Q: What is the target here? I have two sequences to start from.
Target, a ToxN/AbiQ family toxin from Streptococcus (possibly one domain of it): MTEFSFHFISDSYINYLRKKEPHIQENKKGTRPYLVLGVAINGLEYYIPFSSPKFIENETGEITYSAPKIHKNLFHTLSRVNSEGKVEYLGNLLINNMLPAPLTEVDFIDFKELFATDKQYAILLSKQYDVVKNDIEKIVAQALKVYNMRVGVGELSDLNPYQTLIKNQCCDFQLLELMKSNYEK
Starting binder, a 64-residue minibinder: MDLLQQIHFLILGLSPEQLAEVLKEFRKLKKKVKENKKNPDPEKKKEIEKEMKELLKKVKKIKQ

Folding the sequences together gives this model.
Amino acid sequence: MTEFSFHFISDSYINYLRKKEPHIQENKKGTRPYLVLGVAINGLEYYIPFSSPKFIENETGEITYSAPKIHKNLFHTLSRVNSEGKVEYLGNLLINNMLPAPLTEVDFIDFKELFATDKQYAILLSKQYDVVKNDIEKIVAQALKVYNMRVGVGELSDLNPYQTLIKNQCCDFQLLELMKSNYEK
Amino acid sequence: MDLLQQIHFLILGLSPEQLAEVLKEFRKLKKKVKENKKNPDPEKKKEIEKEMKELLKKVKKIKQ
Repeated sequence: MTEFSFHFISDSYINYLRKKEPHIQENKKGTRPYLVLGVAINGLEYYIPFSSPKFIENETGEITYSAPKIHKNLFHTLSRVNSEGKVEYLGNLLINNMLPAPLTEVDFIDFKELFATDKQYAILLSKQYDVVKNDIEKIVAQALKVYNMRVGVGELSDLNPYQTLIKNQCCDFQLLELMKSNYEK
Repeated sequence: MDLLQQIHFLILGLSPEQLAEVLKEFRKLKKKVKENKKNPDPEKKKEIEKEMKELLKKVKKIKQ
């Protein structure tokens, strides 16, 4: 079973990347969590940002989950069945925005520390952790596919509509890898 | 393989209790690595590598 962990990433590093890659999410003053997978993608550990769940009212007045407005292959929705038998949506892993980072700019999320300072947030992350544990092999497979699709598009001079969508909706992973290398100089 | 990277790979997936045993040491070590990159000192580098090896041994024992 693939090992994984939740990390925070420094604002300085995220802001550095955002100067050239606008797809990268706001870091929320160091409070955006990232999932790090215990696998190598192009020899590097990648960090996948979490996003909060969003809900909308449908035409019949029911509150329904609003998925990210990107291609379904580019994210992983975290959900579970709660104690009342209802589906509980916990948010998304935005695989399209995954990024490599220097070890000196990342830190493990200590759930005990977080529970003391922001109980509701710590509870959410604990629920997400349990779902990720069950989904980890699917998440790894999806991350590898997304990486390969995006890199493959970057080598092409002419793009079809799907390739254009991939280019528009994913970070330029090779650019991020070069930026990480330059940051570590 | 970089020793710091090896330690990181091994502590992925540690329980909260296990992580608590090593997290302060790992954070301190990362700070020393970052500072030594900024102000290189061969003697401090050797001390840091010794601390890395000690932490690596500790993490291996926790996982076994």

A: It is the toxin half of a type III toxin-antitoxin system, a family of RNA-cutting enzymes held in check by an RNA antitoxin. Structures and outcomes alike are computed, not measured: each change in binding reflects how a structure prediction model scores that variant's interface.

Q: What does the site look like?

A: It mixes greasy and acidic surface. Target Phe4, Val36, Leu103 and Phe108 offer nonpolar contact, while Glu3, Glu45, Glu105, Asp107, Asp110, Glu113 and Glu184 bring negative charge. The binder's helix 1 lies near Glu45 and Leu103. A loop at residues 12 and 13 passes Phe4, and helix 2 runs along Phe108 toward Glu105 and Glu184.

Q: Take Leu19Lys/Lys37Glu first, both on helix 2. Leu19 rests against target Phe108, and Lys37 hydrogen-bonds to the backbone of Glu184. What happens?

A: The variant ranks worse in predicted binding, so the start remains the running best. Lys19 still touches Phe108, but Glu37 loses its contact. A likely reason is charge: one mutation puts a lysine against an aromatic ring, the other an acid near acidic Glu184. The pair can't be separated.

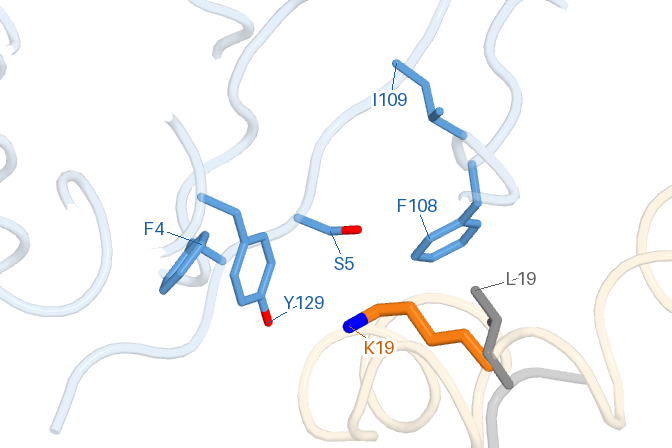
Leu19Lys, with the old side chain in gray, the new one in orange and target residues Phe4, Ser5, Phe108, Ile109 and Tyr129 in blue. Each close-up shows one of several predicted models, with close polar atoms joined by dashes; the text counts only contacts that most of the models share.

Q: Next, Leu4Ile on helix 1. Leu4 sits against target Leu103. Does the branched side chain matter?

A: Predicted binding is about the same, and the mutation is not carried forward. Ile4 keeps the contact with Leu103, presumably because the two side chains are alike in size and greasiness.

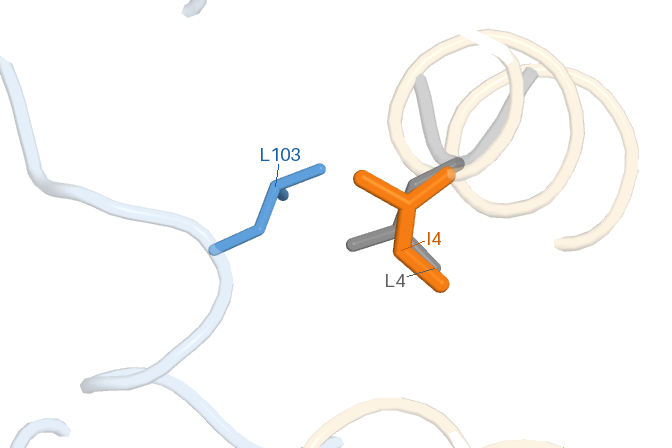
Leu4Ile beside target Leu103.

Q: And Gly13Gln/Lys30His? Gly13, in the loop, pairs backbone to backbone with target Phe4; Lys30, on helix 2, hydrogen-bonds to the backbone of Val106.

A: Computed binding goes down, and the running best stands. Gln13 loses the Phe4 pairing and only grazes Glu3 and Gly38, while His30 switches to the backbone of Leu103. Contacts from Lys34 to Glu105 and Lys37 to Glu184 also disappear. The lost hydrogen bonds and salt bridge may explain the drop, but not which mutation is to blame.

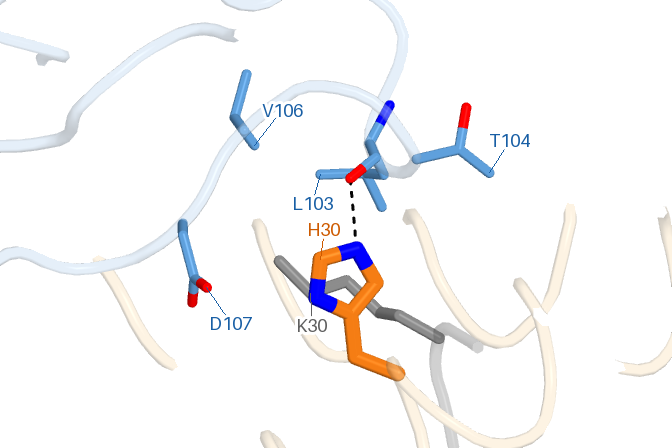
Lys30His near target Leu103, Thr104, Val106 and Asp107.

Q: What about Leu12Phe, in the loop, where Leu12 touches target Phe108?

A: It is predicted to be harmless, no better and no worse, so Leu12 stays. Phe12 reaches much further, touching Glu3, Phe4, Ser5, Val36, Leu37 and Gly38 as well as Phe108. Meanwhile Arg27 loses its hydrogen bond to the Phe108 backbone, which perhaps offsets the larger ring's gains.

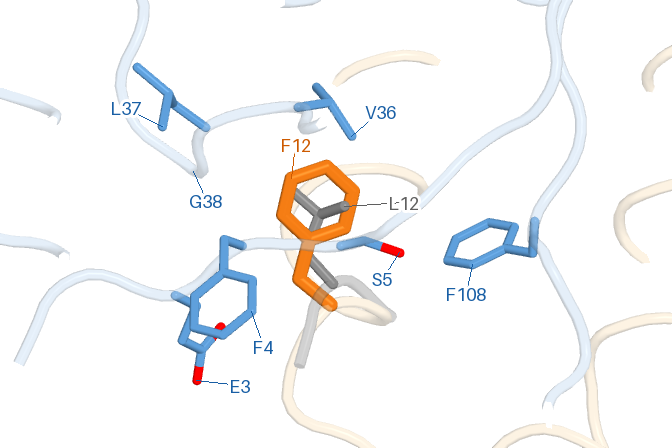
Leu12Phe among target Glu3, Phe4, Ser5, Val36, Leu37, Gly38 and Phe108.

Q: Phe9Leu goes the other way, trading an aromatic for a smaller side chain on helix 1. Phe9 lies against target Gly38 and Glu45.

A: The variant ranks level with the running best, which is kept. Leu9 still meets Glu45 but leaves Gly38, as a smaller side chain might. That contact seems to count for little in the prediction.

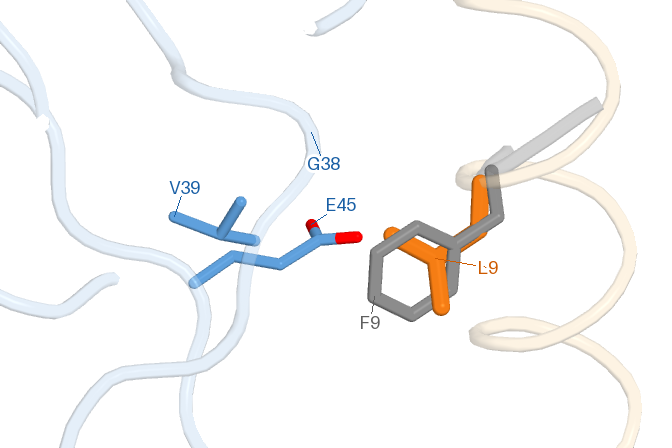
Phe9Leu near target Gly38, Val39 and Glu45.

Q: Then Leu19Ile/Lys30Leu, both on helix 2. Leu19 touches target Phe108, and Lys30 bonds to the Val106 backbone.

A: No real change in predicted binding, and neither mutation is kept. Ile19 holds on to Phe108. Leu30 gives up the hydrogen bond but settles against Leu103, so a nonpolar contact may be standing in for a polar one.

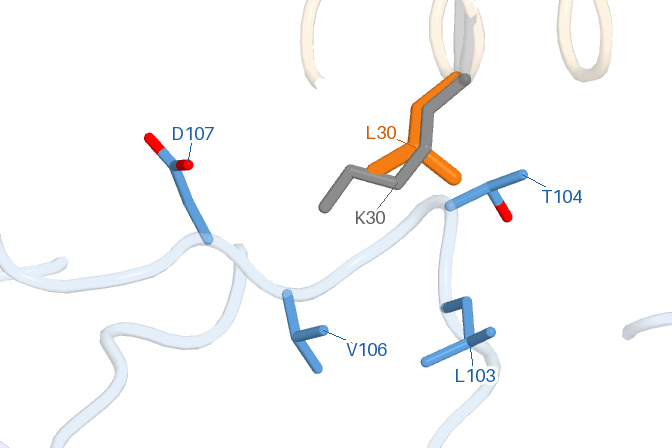
Lys30Leu near target Leu103, Thr104, Val106 and Asp107.

Q: How does Gln5Arg/Leu19His fare? Gln5, on helix 1, hydrogen-bonds to target Glu45 and touches Leu103; Leu19 is again at Phe108.

A: Predicted binding holds steady, and the running best is unchanged. Arg5 forms a salt bridge with Glu45, bonds to the Gly43 backbone and keeps Leu103, while His19 stays on Phe108. Positive charge suits Glu45, but His8 loses its own bond to that residue, which may cancel the benefit.

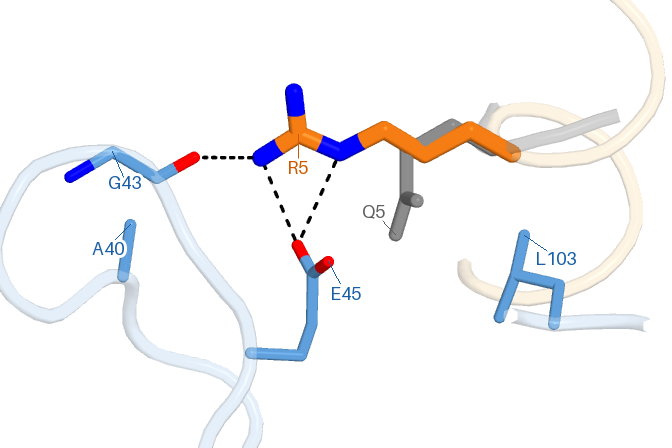
Gln5Arg near target Ala40, Gly43, Glu45 and Leu103.

Q: Now Gln5Arg/Ala20Ser: the same change at 5, this time with a serine on helix 2, where Ala20 touches nothing on the target.

A: This one ranks better in predicted binding and becomes the running best, with Arg5 and Ser20 carried forward. Arg5 bonds to the Gly43 backbone and rests on Leu103; Ser20 hydrogen-bonds to Asp110. A small polar group near an acid is a plausible help, but the two mutations arrive together and the credit can't be assigned.

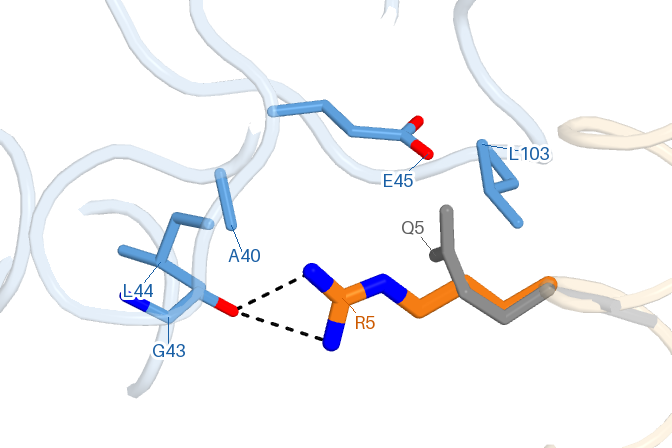
Gln5Arg near target Ala40, Gly43, Leu44, Glu45 and Leu103.

Q: On that background comes Leu23Trp/Lys34Arg, both on helix 2. Leu23 touches target Phe108 and Asp110. Lys34 lies on Thr104 and forms a salt bridge with Glu105.

A: Predicted binding is far weaker, and the mutations are dropped. Arg34 keeps its contacts and adds a bond to the Thr104 backbone. Trp23 reaches Asp110 and Glu113 but leaves Phe108, and Ser20 loses Asp110. The likelier problem is a bulky ring crowding out a greasy contact, though the pairing leaves that unproven.

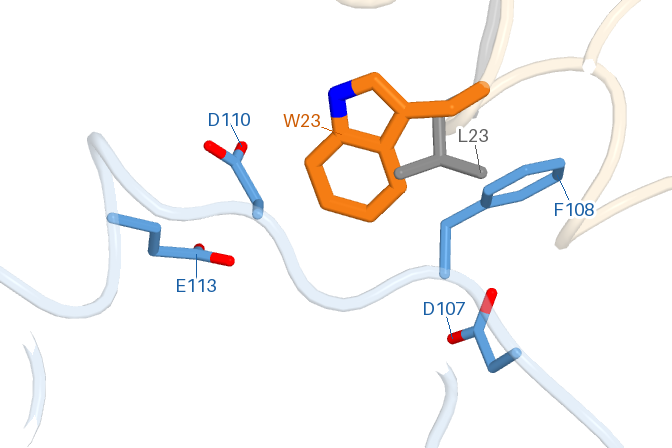
Leu23Trp near target Asp107, Phe108, Asp110 and Glu113.

Q: Arg5Leu/Arg27His removes two arginines. Arg5 bonds to the target's Gly43 backbone and rests on Leu103; Arg27, on helix 2, has salt bridges to Asp107 and Glu113 and a bond to the Phe108 backbone.

A: Computed binding falls, and both arginines stay. Leu5 keeps only Leu103. His27 keeps Asp107 and the Phe108 backbone but loses both salt bridges. Less positive charge facing acidic residues is a reasonable explanation, with the two mutations' shares unknown.

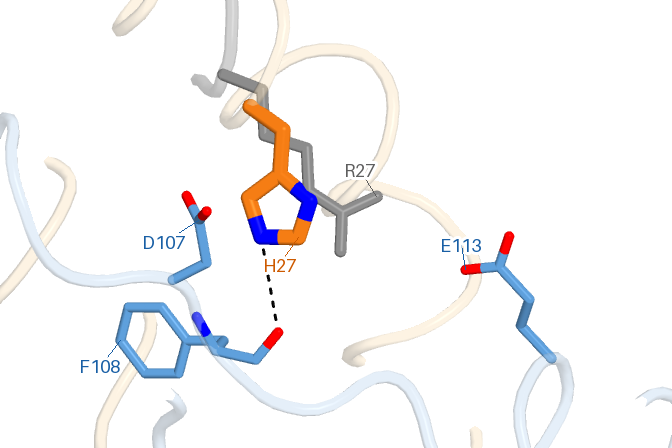
Arg27His near target Asp107, Phe108 and Glu113.

Q: What of Ile11Met/Leu12Ile, where helix 1 runs into the loop? Both old residues sit against target Phe108.

A: The prediction improves, and this pair joins the running best. Met11 stays on Phe108, while Ile12 turns to Glu3, Phe4, Val36 and Gly38. The Ser20 bond to Asp110 is absent, yet the variant still gains. Wider nonpolar contact may be why, though the mutations are not tested apart.

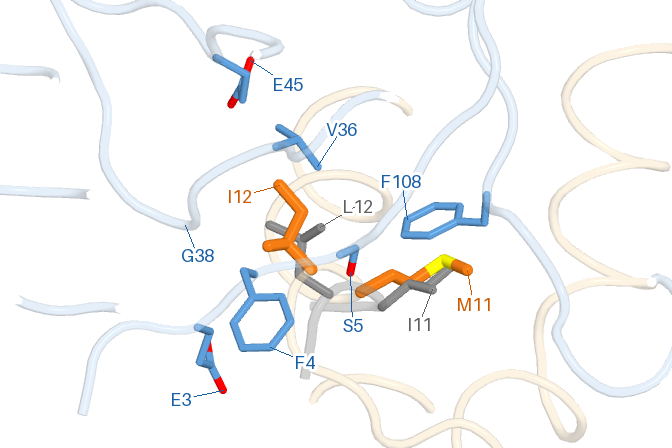
Ile11Met and Leu12Ile near target Glu3, Phe4, Ser5, Val36, Gly38, Glu45 and Phe108.

Q: Arg5Gln restores the original residue at 5. In the running best, Arg5 has a salt bridge with target Glu45 and touches Leu103. Is it needed?

A: Apparently not by itself: predicted binding is about equal, and Arg5 is retained. Gln5 makes only slight contact with Glu45 and Leu103, but His8 now bonds to Glu45, perhaps making up for the lost charge pair.

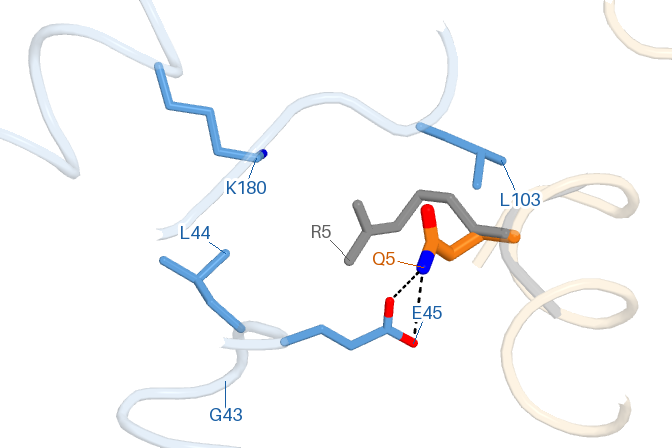
Arg5Gln near target Gly43, Leu44, Glu45, Leu103 and Lys180.

Q: Gln18Lys is on helix 2, at a residue with no target contact. Does an added charge do anything?

A: It is predicted to be neutral, and Gln18 remains. Lys18 touches nothing on the target either, which fits the flat result.

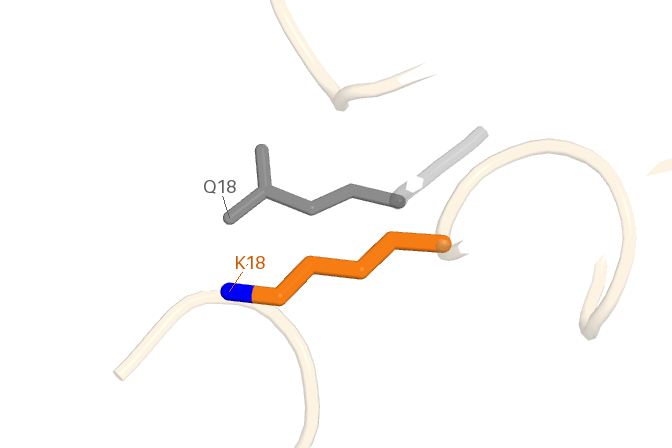
Gln18Lys, with no target residue close enough to be drawn.

Q: Gly13Phe/Phe26Tyr comes next. Gly13's backbone bonds to target Phe4 and Ser5, and Phe26, on helix 2, rests on Phe108.

A: The variant matches the running best without beating it, so neither mutation is kept. Phe13 gives up the backbone bonds and lies on Met1, Glu3 and Gly38; Tyr26 stays on Phe108. New ring contacts may balance the lost bonds.

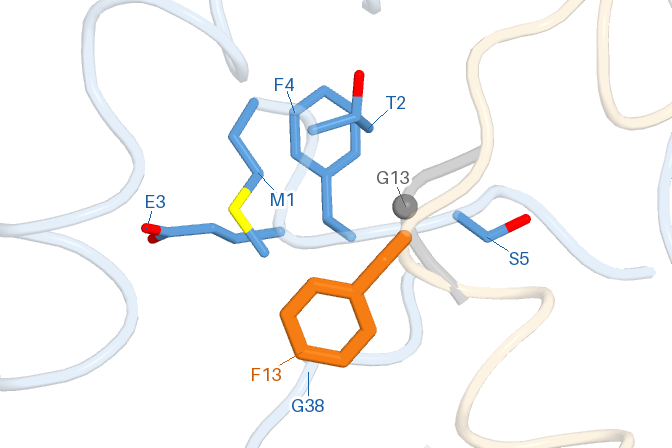
Gly13Phe near target Met1, Thr2, Glu3, Phe4, Ser5 and Gly38.

Q: Arg5Tyr puts an aromatic at 5, in place of the salt bridge to target Glu45 and the contact with Leu103.

A: Predicted binding barely moves, and Arg5 stays. Tyr5 keeps Leu103 and hydrogen-bonds to Lys180 and Glu184. A side chain both greasy and polar can plausibly replace one set of contacts with another.

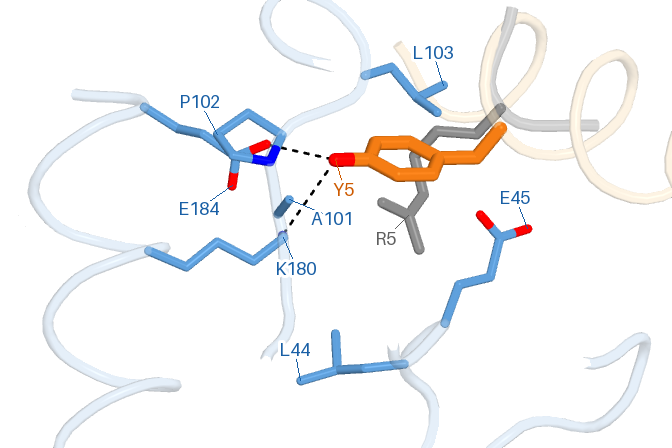
Arg5Tyr near target Leu44, Glu45, Ala101, Pro102, Leu103, Lys180 and Glu184.

Q: Then Leu23Phe/Lys37Asn, on helix 2. Leu23 touches target Phe108 and Asp110, and Lys37 makes slight contact with Glu184.

A: It ranks worse, and the running best stands. Phe23 keeps Asp110 but not Phe108, Asn37 touches nothing, and Arg27 loses its salt bridge to Glu113. The larger ring may fit poorly here, but losing a positive charge at 37 could also contribute.

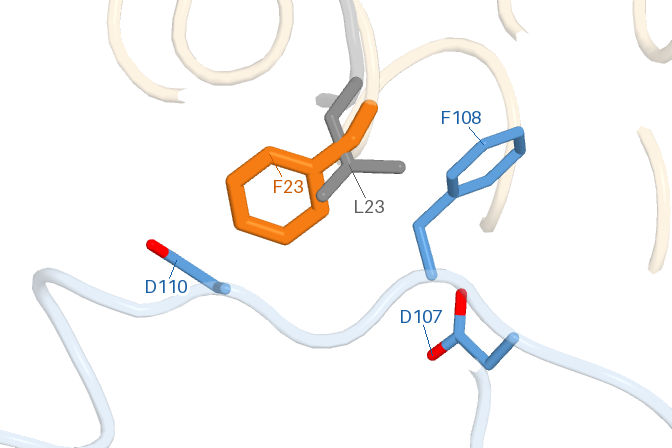
Leu23Phe near target Asp107, Phe108 and Asp110.

Q: Leu19Met returns to the residue against target Phe108, with a longer, flexible side chain.

A: A predicted tie, so Leu19 is kept. Met19 holds Phe108, as a similarly nonpolar residue might. Ser20 regains Asp110 while Arg5 leaves Leu103, with no net effect.

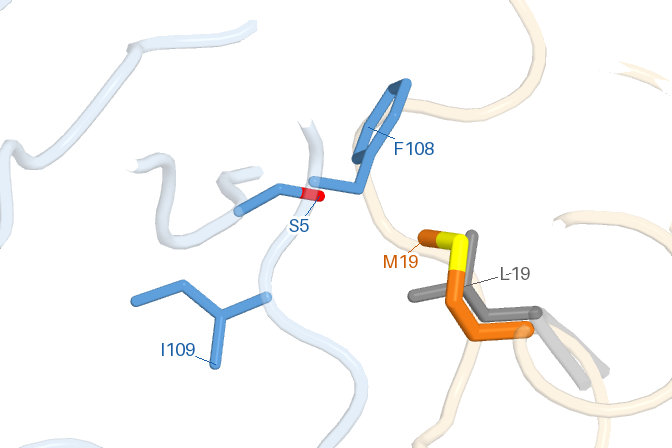
Leu19Met near target Ser5, Phe108 and Ile109.

Q: And Pro16Val, near the start of helix 2? Pro16 has no lasting contact with the target.

A: Predicted binding is stronger, and Val16 enters the running best. It now rests against target Lys112. Being the only mutation, it earns the credit; the added nonpolar contact is a likely but modest explanation.

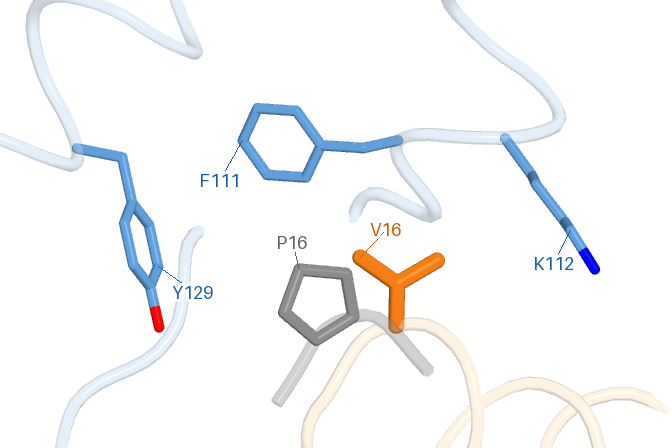
Pro16Val near target Phe111, Lys112 and Tyr129.

Q: Where does that leave the design overall?

A: This variant is the overall best, predicted to bind far better than the start. It carries Gln5Arg, Ile11Met, Leu12Ile, Pro16Val and Ala20Ser.
Final binder: MDLLRQIHFLMIGLSVEQLSEVLKEFRKLKKKVKENKKNPDPEKKKEIEKEMKELLKKVKKIKQ

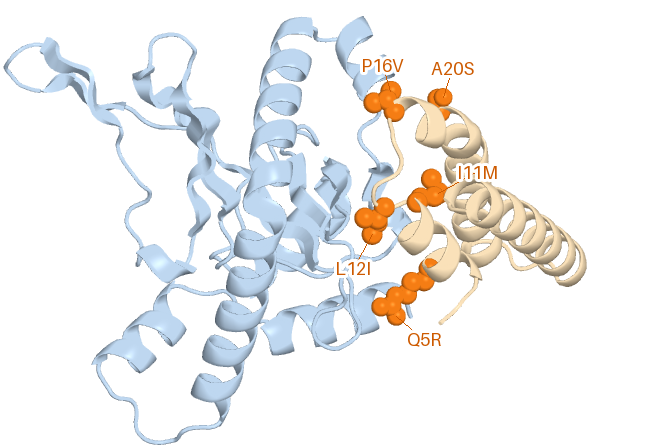
The whole final complex, with the target in pale blue, the binder in pale orange and the side chains that differ from the start as orange spheres.

Q: So what does this target want from a binder?

A: The predictions favor a greasy core around target Phe108, supplied by binder residues 11, 19, 23 and 26. Position 19 accepts Leu, Ile, Met or even His, but Lys appears only in a losing pair. Position 23 looks best as Leu: Trp and Phe both lose Phe108 and rank worse, though each comes with a second mutation. At 12, Ile reaches Phe4 and Val36 and belongs to a winning pair, while Phe is merely neutral. Val at 16 is the clearest single gain.

Around that core, positive side chains suit the acidic rim: Arg27 for Asp107 and Glu113, Lys34 for Glu105, and Lys37 near Glu184. Replacing Arg27 or Lys37 occurs only in losing pairs, so caution is wise, not certainty. Position 5 is forgiving, since Arg, Gln and Tyr perform alike in the later background. Lys30 can become Leu without a predicted loss. Gly13's backbone bonds look useful but replaceable, as Phe13 breaks even alongside Tyr26. What to avoid, on this evidence, is bulky rings at 23, and acids or lost positive charge along the end of helix 2 that faces the target's own acids.